Mutating a minibinder against a plant EF-hand protein

The target was an EF-hand domain-containing protein from Mesangiospermae.

Target sequence: MSVEILDGATIVNFLEDEEAFNASICDRFAHLDSNNDGKLSYEEMLKELQGLRVMETHFGVDVETDPDELVQVYDSLFVQFDHDLNGTVDLEEFKAETKQMMLAMASGMGFLPVQMVLEEDSFLKKAVEWESAKLVASYSSYPN

Starting binder sequence: SPVEDVDKAEEIVMRLIKKKPEKRIEKILKEGSIEELIFFLNFLRAYVGALKEIFDYLRKKYQ

All structures and effects on binding described here were predicted by computer, not measured.

1. The first candidate carried Arg45Pro in the binder's second helix, where the arginine had hydrogen-bonded to the backbone of target Met109. Predicted binding was far weaker, and the starting sequence remained the working design. The mutant could not be placed reliably on the target. Proline cannot donate that hydrogen bond and tends to disrupt helices, so both effects may have contributed.

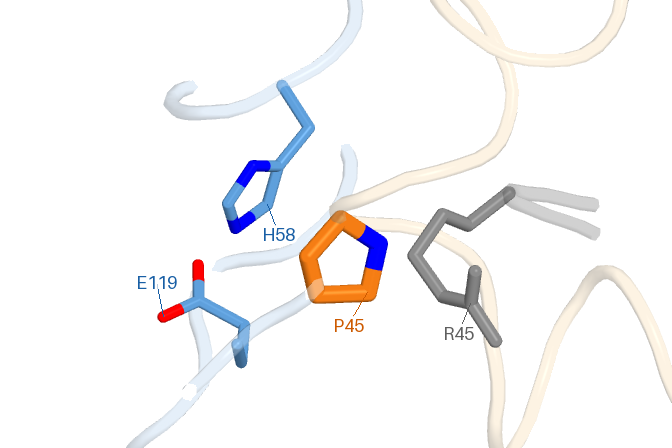
Arg45Pro near target His58 and Glu119, with the old binder laid onto the new pose, the old side chain in gray, the new one in orange and target residues in blue. Throughout, dashed lines are the polar contacts of just the one model drawn; the text goes by what most predictions agree on, which may be fewer bonds.

2. Pro21Ala changed a first-helix residue that only grazed target Gly60. This candidate ranked better and became the working design. The alanine made only marginal contact with target Phe59, but binder Lys20 now lay against that ring. Removing proline may have relaxed the helix and helped its neighbors settle against the target loop.

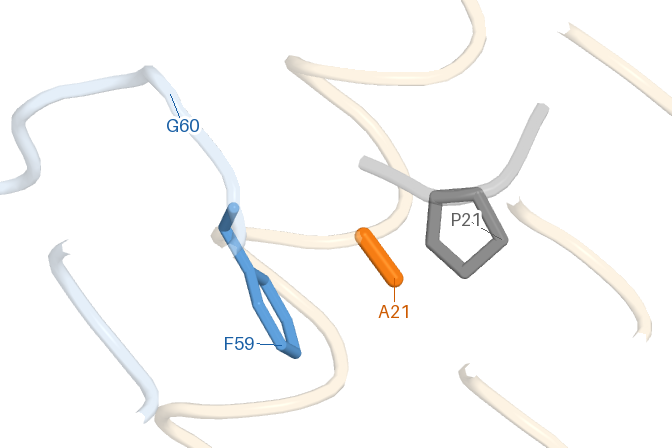
Pro21Ala beside target Phe59 and Gly60.

3. Arg45Ala again replaced the arginine that bonded to the backbone of target Met109. Predicted affinity was lower, so arginine stayed. Alanine found no lasting partner, and binder Asn42 also lost its hydrogen bond to the backbone of target Pro113. Because alanine suits a helix, the result suggested that the arginine side chain itself mattered.

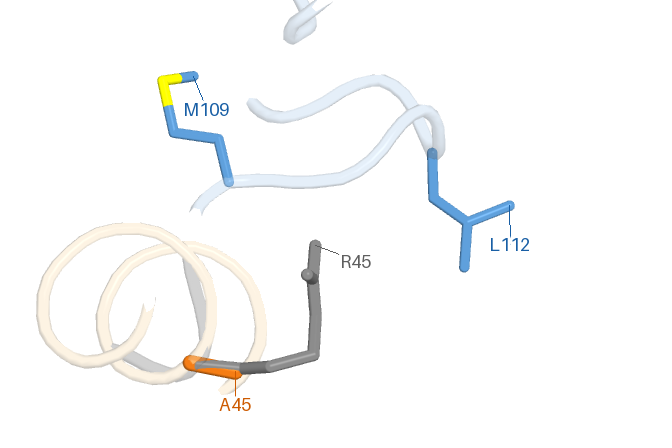
Arg45Ala with target Met109 and Leu112.

4. Late in the second helix, Leu58Thr replaced a leucine resting against target Gln80. The ranking was essentially unchanged, and the mutation was not kept. Threonine still touched Gln80 and added a hydrogen bond to it, while binder Tyr62 reached target Val79. These gains may have just offset the loss of nonpolar surface.

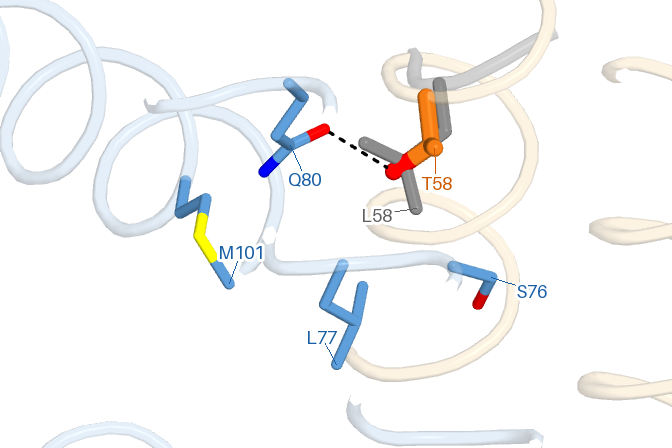
Leu58Thr among target Ser76, Leu77, Gln80 and Met101.

5. Ala9Leu/Ala50Leu enlarged an alanine in each helix, the first touching target Val73 and the second target Met105. The candidate ranked far worse and was dropped. No dependable bound arrangement emerged. Crowding at closely fitted positions was a plausible cause, although the pair did not show which leucine was responsible.

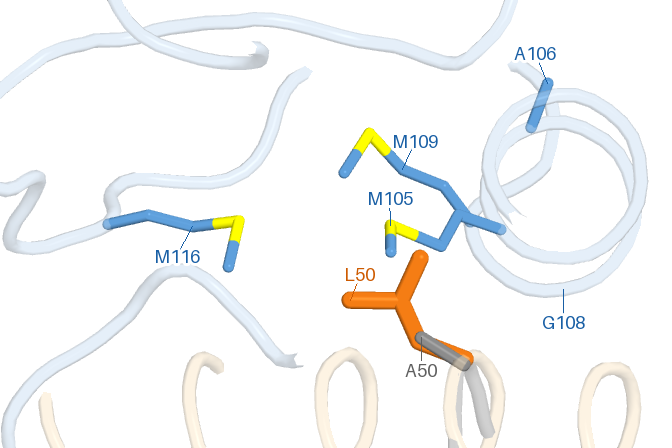
Ala50Leu with target Met105, Ala106, Gly108, Met109 and Met116.

6. Ala46Tyr/Lys61His altered two sites on the second helix. Binder Ala46 had nestled against target Met109 and Val114, while binder Lys61 had a hydrogen bond to target Gln80 and a salt bridge to target Glu97. Predicted binding was much weaker, and neither mutation was retained. The binder's placement was too uncertain for contacts to be read. Tyrosine may have been too bulky, and the shorter, mostly neutral histidine may have been a poor substitute for lysine.

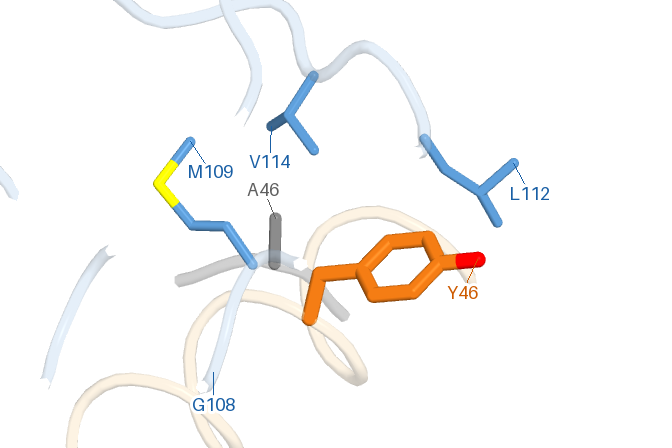
Ala46Tyr with target Gly108, Met109, Leu112 and Val114.

7. Ala46Ile changed only the alanine facing target Met109 and Val114. It ranked far worse, leaving alanine in place. Isoleucine touched the same pair, and binder Arg24 gained contact with target Phe59. However, binder Asn42 and Arg45 lost their hydrogen bonds to the target backbone, and binder Tyr47 parted from target Met55. The branched side chain probably wedged the helix away, showing how a hydrophobic residue can be too large for a hydrophobic site.

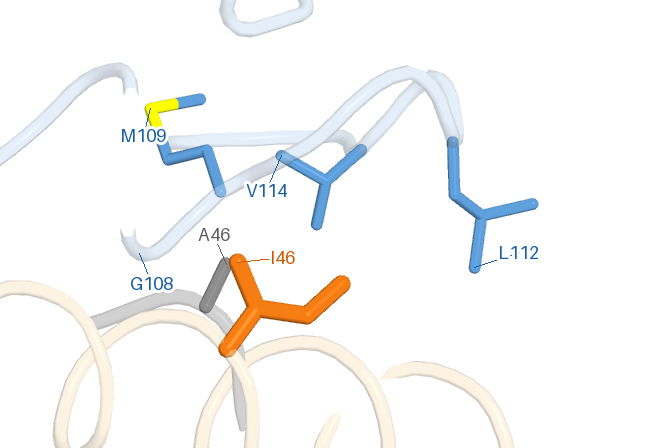
Ala46Ile with target Gly108, Met109, Leu112 and Val114.

8. Leu58Met exchanged the second-helix leucine beside target Gln80. Predicted affinity was higher, and methionine entered the working design. It kept the Gln80 contact and extended to target Ser76 and Leu77. Its longer, flexible chain probably followed the surface of this target helix more closely than branched leucine or threonine could.

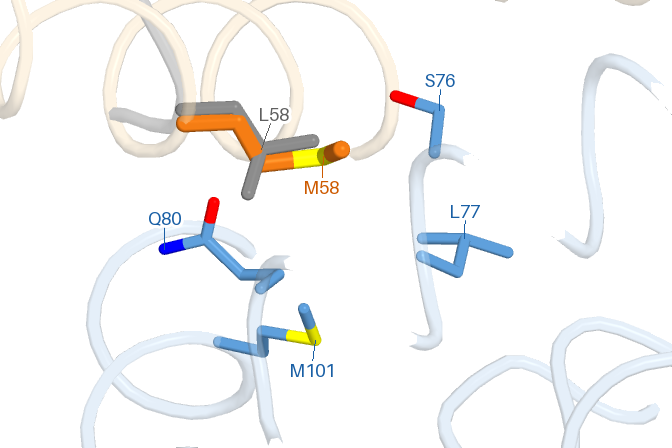
Leu58Met among target Ser76, Leu77, Gln80 and Met101.

9. Ile12Val/Lys23Met affected the first helix. The isoleucine had touched target Glu69, Gln72 and Val73, and the lysine had lain against target Val61 while bonding to the backbone of target Asp62. Predicted binding was about the same, and the pair was set aside. Valine no longer reached Gln72, while methionine gave up the hydrogen bond and touched target Val61 and Val63. Elsewhere, binder Arg45 gained a bond to the backbone of target Leu112, and binder Ile17 left target Phe59, among other shifts. Gains and losses may have balanced.

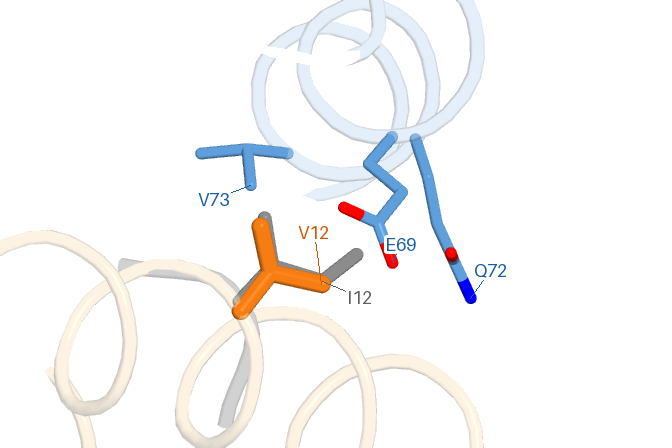
Ile12Val facing target Glu69, Gln72 and Val73.

10. Gly49Asn added a side chain where the second helix had only brushed target Gly108 and Met109. The candidate ranked level with the working design, which kept its glycine. Asparagine rested against Gly108 without forming a hydrogen bond to the target. There was apparently room for it, but little for its amide to gain.

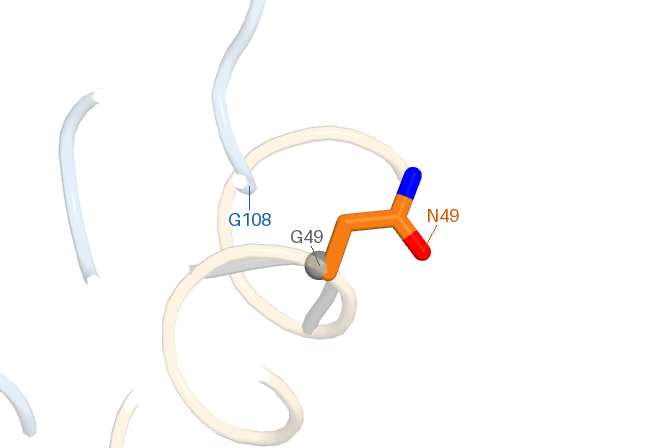
Gly49Asn next to target Gly108.

11. Arg24Asn shortened a first-helix residue that leaned on target Val61. Predicted affinity hardly moved, and arginine was retained. Asparagine preserved that contact and bonded to the backbone of target Phe59, while binder Lys19 met target Val63. A new hydrogen bond often just replaces one to water, which could explain the lack of benefit.

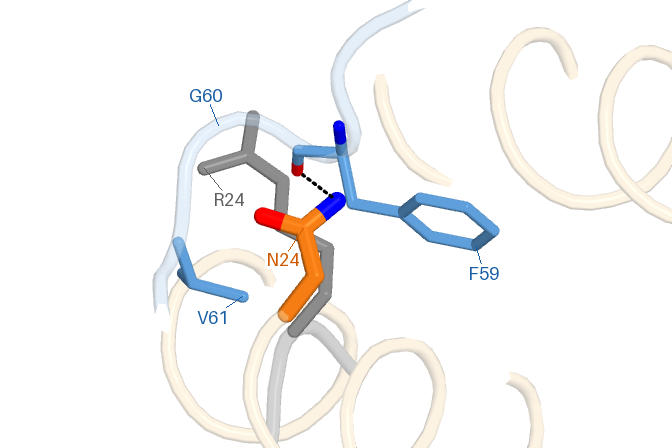
Arg24Asn beside target Phe59, Gly60 and Val61.

12. Near the start of the first helix, Val6Ser replaced a valine that scarcely reached target Ser76. The ranking stayed about the same, and serine was not adopted. It was just as marginal a neighbor of Ser76, suggesting that this position contributed little. Farther away, binder Lys19 and Arg45 gained contacts with target Val63 and Leu112, respectively, and binder Tyr47 lost one with target Thr57, with no evident net effect.

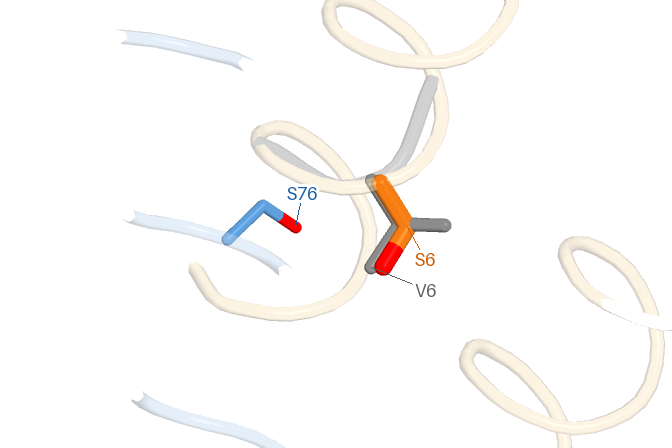
Val6Ser near target Ser76.

13. Lys20Ile replaced a first-helix lysine lying across target Phe59 and Val63. Predicted binding was neither clearly stronger nor weaker, so lysine remained. Isoleucine touched target Met55, Glu56 and Val63, but binder Ile17 and Leu44 both lost contact with target Phe59. The mutation seemed to redistribute the packing around this loop without improving it.

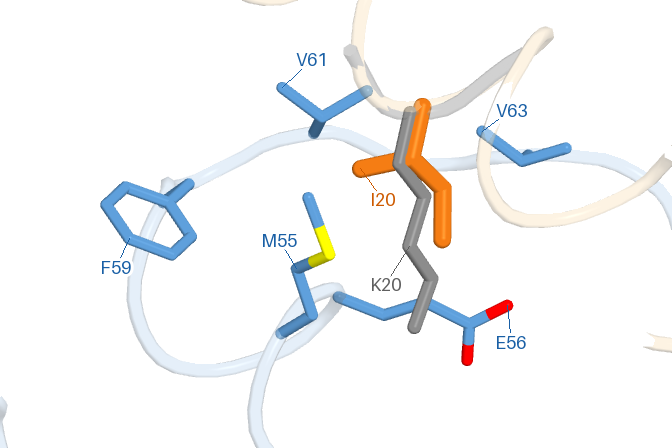
Lys20Ile with target Met55, Glu56, Phe59, Val61 and Val63.

14. Glu53Val changed a second-helix glutamate that ran along target Ala104, Ser107 and Gly108. This candidate ranked worse and was discarded. Valine touched the same residues, so the contacts did not explain the decline. Its lower preference for helices, or the loss of the charge, might have been responsible.

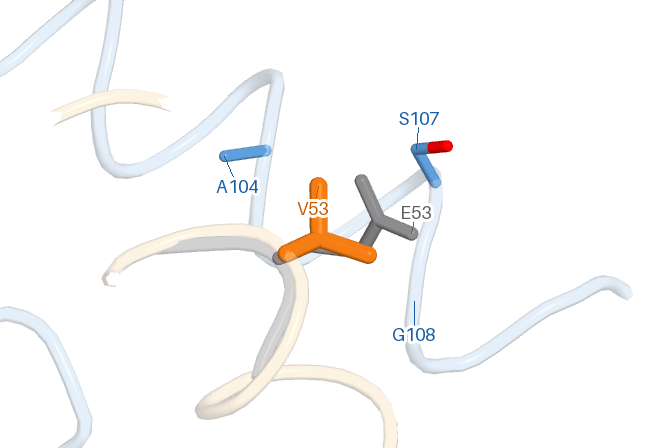
Glu53Val against target Ala104, Ser107 and Gly108.

15. Lys23Asn/Ala50Leu combined a mutation in each helix. The lysine had touched target Val61 and bonded to the backbone of target Asp62, while the alanine had faced target Met105. Predicted affinity was lower, and both were left behind. Asparagine made no persistent contact, leucine still met Met105, and binder Arg24 slipped off Val61. Both candidates containing Ala50Leu had now fared poorly, consistent with limited space there, but neither tested it alone.

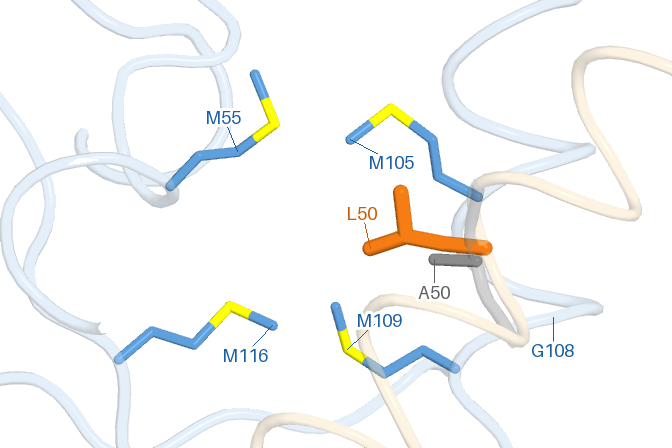
Ala50Leu with target Met55, Met105, Gly108, Met109 and Met116.

16. Tyr57Lys/Met58Asn changed adjacent residues late in the second helix. The tyrosine had hydrogen-bonded to target Glu97 and covered target Gln100 and Met101, and the methionine had spanned target Ser76, Leu77 and Gln80. Predicted binding was far weaker, so the working design stood. Lysine formed a salt bridge with Glu97 and asparagine bonded to Ser76 and Gln80, but they no longer reached Leu77, Gln100 or Met101. Binder Glu53 also lost target Ser107 and Gly108. The new polar interactions probably could not repay the lost packing, though each mutation's share was unknown.

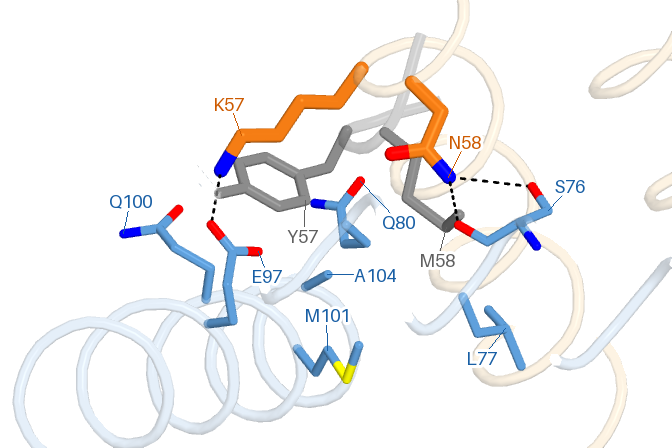
Tyr57Lys/Met58Asn with target Ser76, Leu77, Gln80, Glu97, Gln100, Met101 and Ala104.

17. Leu51Trp/Lys61Arg made two changes in the second helix. The leucine had only skimmed target Met55, while the lysine had bonded to the backbone of target Gln80 and formed a salt bridge with target Glu97. The candidate ranked better, and both mutations were carried forward. Tryptophan settled against target Leu52. Arginine gave up the salt bridge, hydrogen-bonded to the backbone of target Val79, Gln80 and His83, and lay against His83. The larger ring may have filled spare space, and arginine's several hydrogen-bond donors may have suited the end of the target helix, but neither could be credited separately.

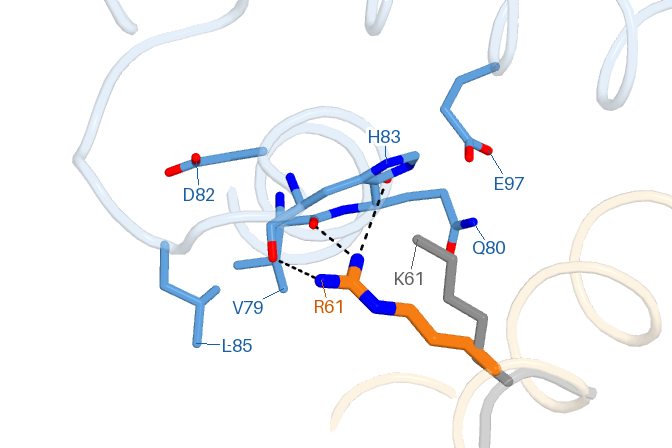
Lys61Arg with target Val79, Gln80, Asp82, His83, Leu85 and Glu97.

The best design overall was candidate 17, which carried Pro21Ala/Leu51Trp/Leu58Met/Lys61Arg. It ranked far better than the starting binder, and its interface was predicted with confidence.

Final binder sequence: SPVEDVDKAEEIVMRLIKKKAEKRIEKILKEGSIEELIFFLNFLRAYVGAWKEIFDYMRKRYQ

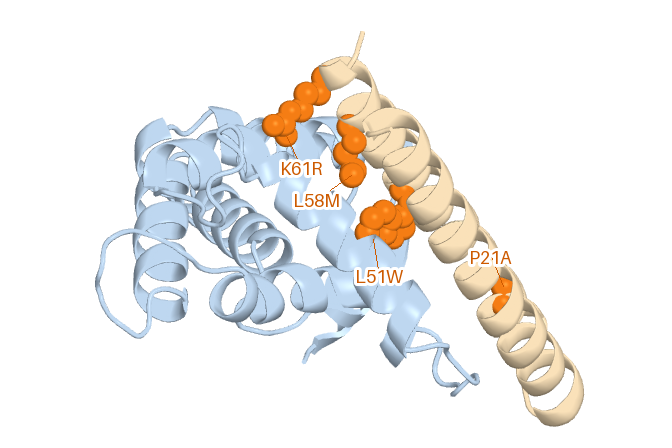
The whole final complex, with the target in pale blue, the binder in pale orange and the side chains that differ from the start as orange spheres.

Taken together, the predictions favored a binder whose second helix lay close against target Met105, Met109 and Val114. That fit called for a small alanine at binder position 46 and, less certainly, at 50. Arginine at 45 was preferred, bonding to the target backbone alongside binder Asn42, and glutamate did better than valine at 53. Farther along the binder, the predictions favored flexible methionine at 58 against target Ser76, Leu77 and Gln80. Support for aromatic residues at 51 and 57 and for arginine at 61 came only from paired mutations.

The binder's first helix supplied nonpolar contacts to target Met55 and Val73 and long side chains beside the target loop from Phe59 to Val63. It ranked better with alanine than proline at 21 and tolerated the mutations tried at 6, 12, 20 and 24. The predictions argued against proline at either helical site tested, added bulk at binder position 46, and exchanging the packing at 57 and 58 together for polar bonds.